Client: The target is the acetyl-coenzyme A carboxylase carboxyl transferase subunit beta from Oceanobacillus iheyensis.

Target sequence: MLKDLFGKRKKYASIPSEKAKMDVPEGLMQKCSNCKKIYYRKEMVKALQVCPNCDYHHPMTAWDRIDSLFDNGTFEEWDKEITSANPLDFPEYESKIAKDREKTSLSEGVVTGKGKVNNVQIAFAVMDSHFRMGSMGSAIGEKITRAIEAAREESIPFVIFTASGGARMQEGVLSLMQMAKTSFAVKRFRDSGGLMISVMTHPTTGGVSASFASIGDYNFAEPGALIGFAGRRIIEQTIREKLPSDFQTAEFQLHHGQVDKVIHRQDMNDTLGKLLKMHMDGRQLK

Starting minibinder: NGEKDIAELYKFFHGFLLEQHEEDKIEGKKKGIPPEEVEASFERNLKMFNENAEQMLEDYRREQ

Consultant: Every structure and every effect on binding here is predicted rather than measured.

Client: The first step combines D5Y and F16M. Binder Asp5 rests on target Phe184 and forms a salt bridge with Lys187, close to the like-charged Asp191. Binder Phe16 touches target Leu176, Gly207 and Ala210. Do these changes make the association less stable?

Consultant: Yes, it is predicted to be far less stable. No reliable pose emerges, so contacts cannot explain the loss or apportion blame.

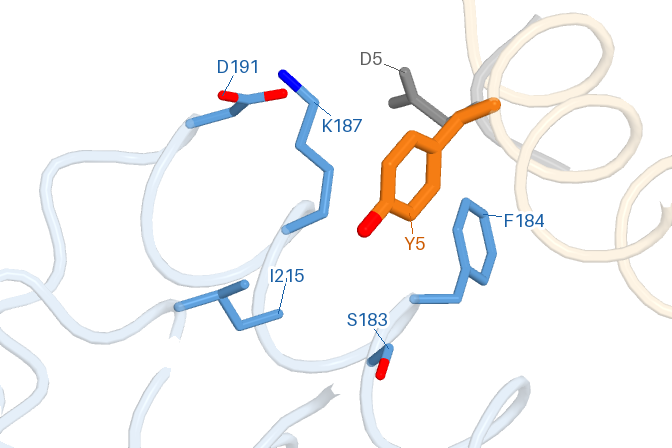
D5Y, with the old side chain gray, the new one orange, and target residues including Phe184, Lys187 and Asp191 blue. In every panel, a dashed line is a polar contact in that particular model; only those that persist from model to model count as bonds in the text.

Client: Were the starting binder to carry D5R and N52V, how would it fare? Its Asn52 lies against target Met177.

Consultant: Likely far worse, again without a dependable pose. Both steps remove the acid facing target Lys187, which may matter, but neither isolates that change.

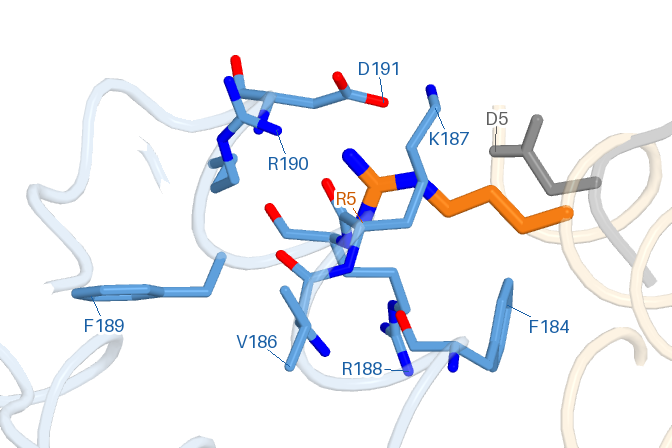
D5R overlaid on the earlier pose, near target Phe184, Lys187 and Asp191.

Client: True or false: N52F alone, replacing that same neighbor of target Met177, strengthens binding.

Consultant: False; predicted binding is essentially unchanged, so the start remains the incumbent. Phe52 touches target Met177 and Lys181. Binder Leu9 reaches target Lys187, while Asp5 loses its salt bridge to that lysine. The gains and loss may cancel.

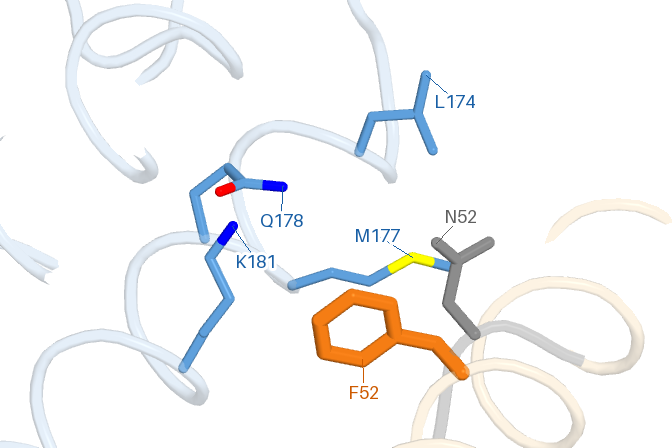
N52F beside target Met177 and Lys181.

Client: Binder Asn45 sits against target Val173, and binder Ala53 only grazes target Met177. Do N45D and A53F make the association less stable?

Consultant: No, the modelled association becomes more stable, and this design is the new incumbent. Asp45 stays on target Val173, Phe53 settles against Met177 and Ala180, and binder Phe49 gains target Leu176. The new ring plausibly fills hydrophobic space that alanine leaves empty, though neither change can be credited alone.

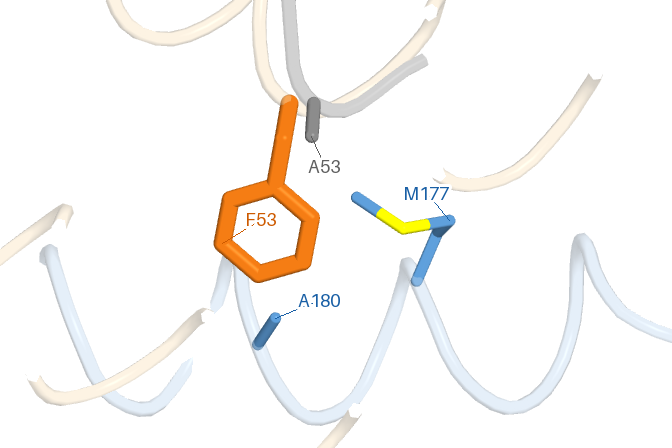
A53F beside target Met177 and Ala180.

Client: The binder's terminal Gln64 just brushes target Arg188. With Q64W, how would it fare against the incumbent?

Consultant: Likely worse. Trp64 finds no lasting partner, and binder Leu9 loses target Ser183. A large aromatic side chain probably offers little where it has no surface to cover.

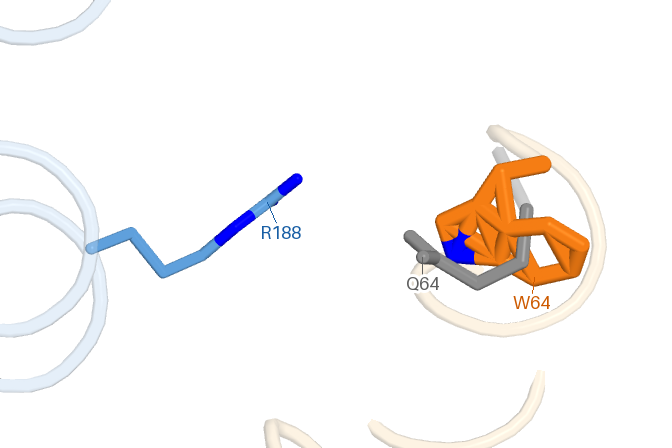
Q64W with target Arg188.

Client: Binder Phe16 now touches target Leu176 and Gly207, while binder Glu51 has no consistent target contact. True or false: F16M with E51D strengthens binding.

Consultant: False; computed binding gets weaker. Met16 keeps both partners and Asp51 still has none, but the pose shifts. Binder Asp5 and Leu9 leave target Phe184, Phe53 picks it up, and binder Phe12 and Met48 also gain contacts. Flexible methionine may brace the first helix less well than a ring, although aspartate is also a poorer helix former than glutamate.

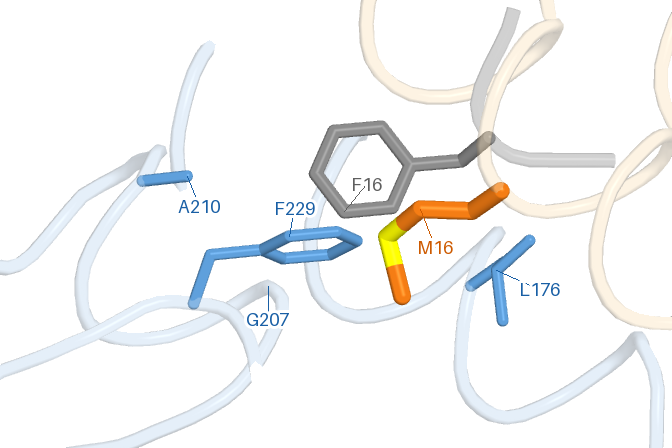
F16M among target Leu176, Gly207, Ala210 and Phe229.

Client: Binder Leu17 skims target Val173 and Leu176, and binder Phe49 presses against both, plus Met177. Do L17E and F49V make the association less stable?

Consultant: Yes, far less stable in the prediction, with no trustworthy pose to inspect. Putting a charge beside a nonpolar patch while shrinking the side chain that covers it could be costly on both counts.

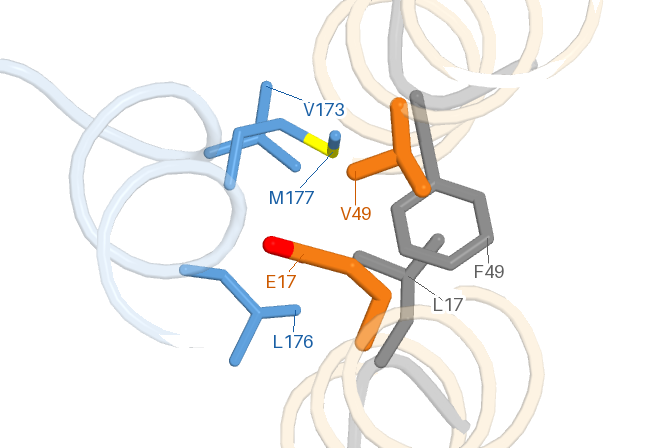
F49V and L17E overlaid on the earlier pose, with target Val173, Leu176 and Met177.

Client: The incumbent still has Asn52 against target Met177. Were it to carry N52T, how would it fare?

Consultant: Likely worse. Thr52 keeps that contact, but binder Phe49 loses target Val173. Threonine branches close to the backbone and suits helices poorly, so it may disturb nearby packing without adding reach.

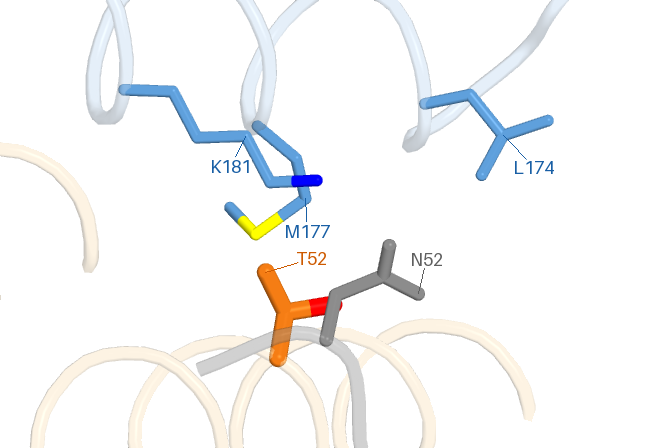
N52T with target Leu174, Met177 and Lys181.

Client: Binder Asp45 rests on target Val173. True or false: D45F strengthens binding.

Consultant: False; binding is expected to weaken. Phe45 hardly reaches Val173, and binder Phe49 loses target Leu176. The ring may be too bulky for this spot, even with a hydrophobic neighbor available.

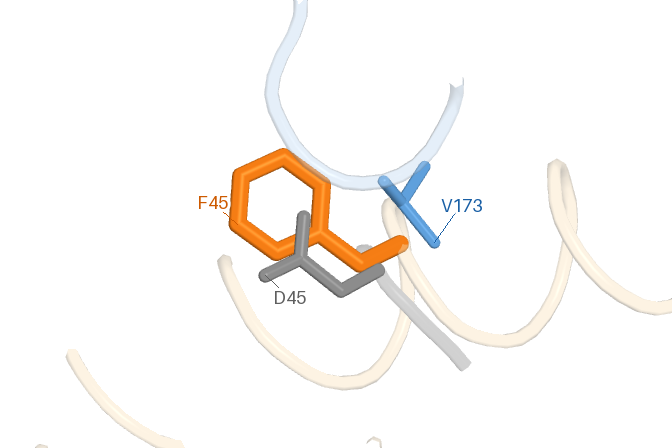
D45F with target Val173.

Client: Binder Tyr60 lies against target Phe184 and Arg188. Does Y60R make the association less stable?

Consultant: Yes, predicted stability falls sharply. Arg60 gives up both packing contacts and brings a positive charge close to target Arg188. Lost aromatic packing and charge repulsion probably act together.

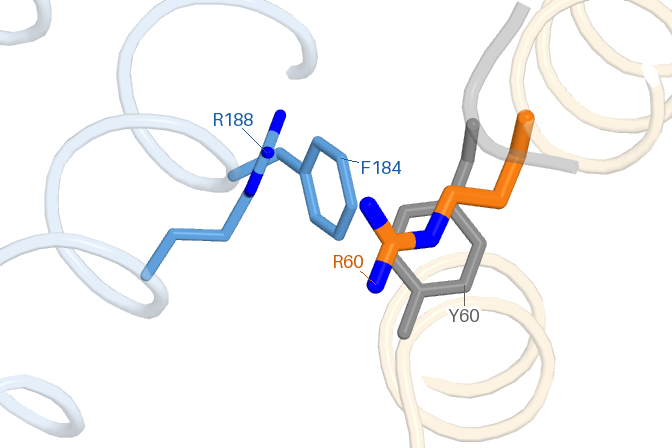
Y60R with target Phe184 and Arg188.

Client: Binder Met48 touches target Leu88, Val173 and Leu174, and binder Phe53 touches target Met177 and Ala180. How would a binder carrying M48F and F53Y fare?

Consultant: Likely far worse than the incumbent. Phe48 trades target Leu88 for Met177, and Tyr53 trades Met177 for Phe184. Binder Asp5 and Leu9 come off Phe184, and gains elsewhere, including a hydrogen bond from binder Tyr60 to target Asp191, do not compensate. The rigid ring at 48, or a hydroxyl in nonpolar surroundings at 53, may spoil the fit.

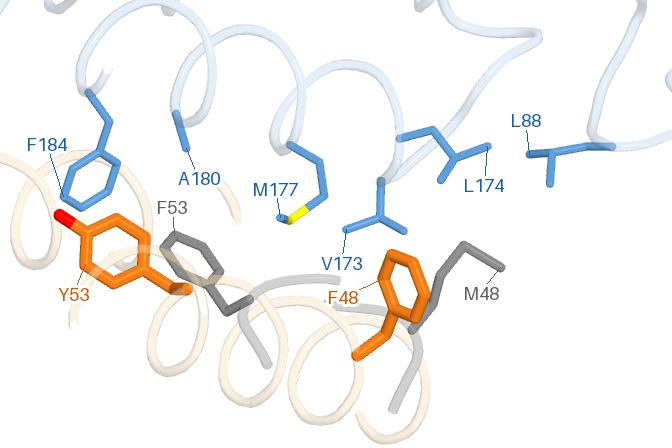
M48F and F53Y with target residues including Val173, Met177, Ala180 and Phe184.

Client: Back to binder Gln64, which only grazes target Arg188. True or false: Q64D strengthens binding.

Consultant: False; modelled binding gets weaker. Despite its opposite charge, Asp64 forms no stable contact with the arginine, and binder Phe49 loses target Leu176. The contacts do not clearly explain why glutamine does better than either replacement.

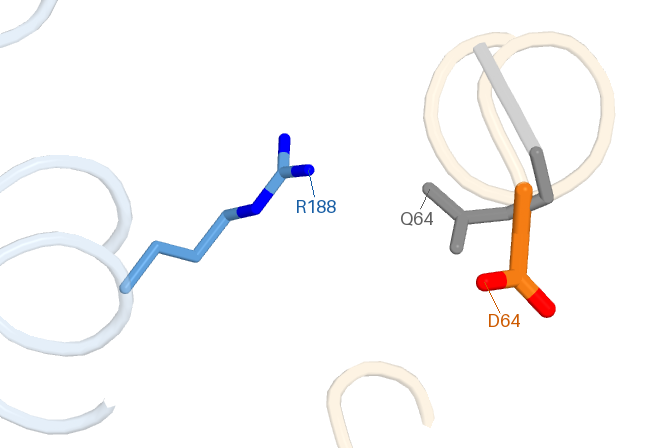
Q64D with target Arg188.

Client: Binder Asn52 still touches target Met177. Does N52F, now alongside Asp45 and Phe53, make the association less stable?

Consultant: No, the association is predicted to become more stable, making this the incumbent. Phe52 again spans target Met177 and Lys181, while binder Phe49 and Phe53 give up Met177, and Phe49 also loses target Leu176. A ring can cover both methionine and the hydrocarbon part of lysine. Since the same change is neutral in the starting design, its benefit seems to depend on Asp45, Phe53 or both.

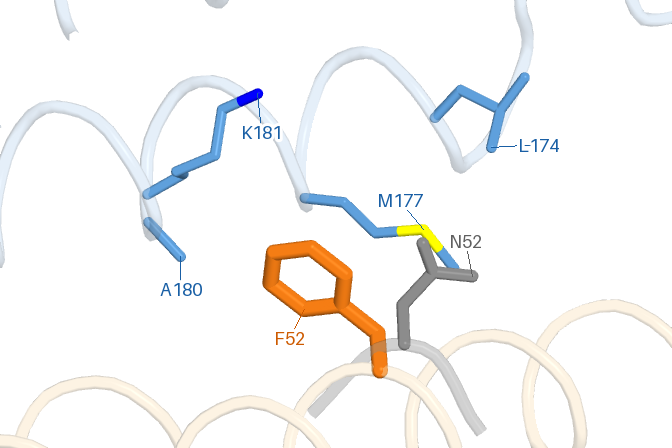
N52F with target Leu174, Met177, Ala180 and Lys181.

Client: Binder Leu9 nestles against target Ser183 and Phe184. Were the binder to carry L9Y, how would it fare?

Consultant: Likely worse than the incumbent. Tyr9 keeps both contacts and adds a hydrogen bond to the Ser183 backbone, and binder Asp5 regains its salt bridge to target Lys187. However, binder Phe13 loses target Leu176. The larger side chain may cost more in neighboring packing than the polar contacts repay.

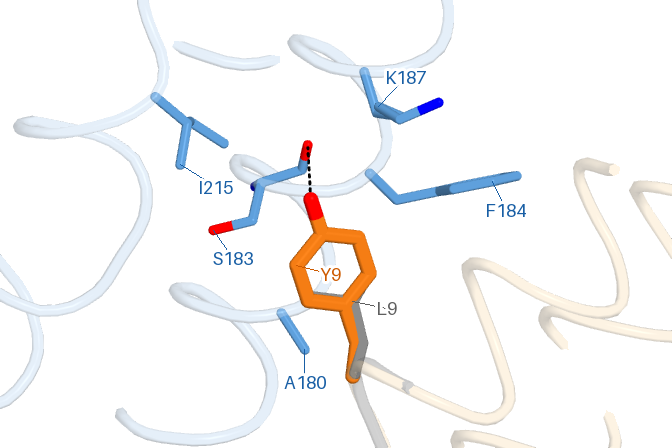
L9Y with target residues including Ser183, Phe184 and Lys187.

Client: Which design comes out best overall?

Consultant: The one carrying N45D, N52F and A53F. It is predicted to bind far better than the start, with a confidently modelled interface.

Its sequence: NGEKDIAELYKFFHGFLLEQHEEDKIEGKKKGIPPEEVEASFERDLKMFNEFFEQMLEDYRREQ

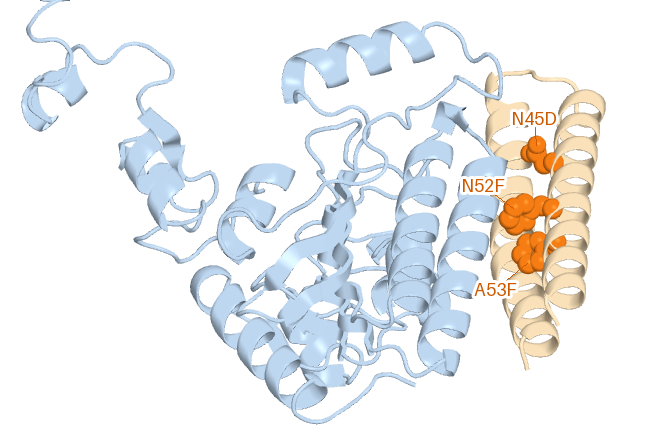
The final complex, with the target pale blue, the binder pale orange, and side chains that differ from the start as orange spheres.

Client: So what does this target want from a binder?

Consultant: The predictions favor closely fitted hydrophobic cover along the target's helical stretch from Val173 to Phe184. On the binder's first helix, Ile6 and Leu9 meet target Phe184. Binder Phe13, Phe16 and Leu17 gather around target Leu176, and binder Phe12 rests on target Ala210. On the second helix, Met48 and Phe49 cover target Val173, Phe52 spans target Met177 and Lys181, Phe53 covers target Ala180, and Met56 and Tyr60 flank target Phe184.

Acidic residues suit the basic edge, with binder Asp5 beside target Lys187 and binder Glu63 bridging to target Arg188. Single changes support leucine at 9, aspartate over phenylalanine at 45, phenylalanine at 52 in this setting, tyrosine at 60 and glutamine at 64. The other preferences rest on paired changes or on contacts alone.

The predictions disfavor arginine at 60, threonine at 52, bulky rings at 9, 45 and 64, and aspartate at 64. Less certainly, they argue against replacing Asp5 or Phe16, putting a charge at 17, shrinking Phe49, or pairing Phe48 with Tyr53. Overall, they favor preserving the surrounding packing over gaining a hydrogen bond at its expense.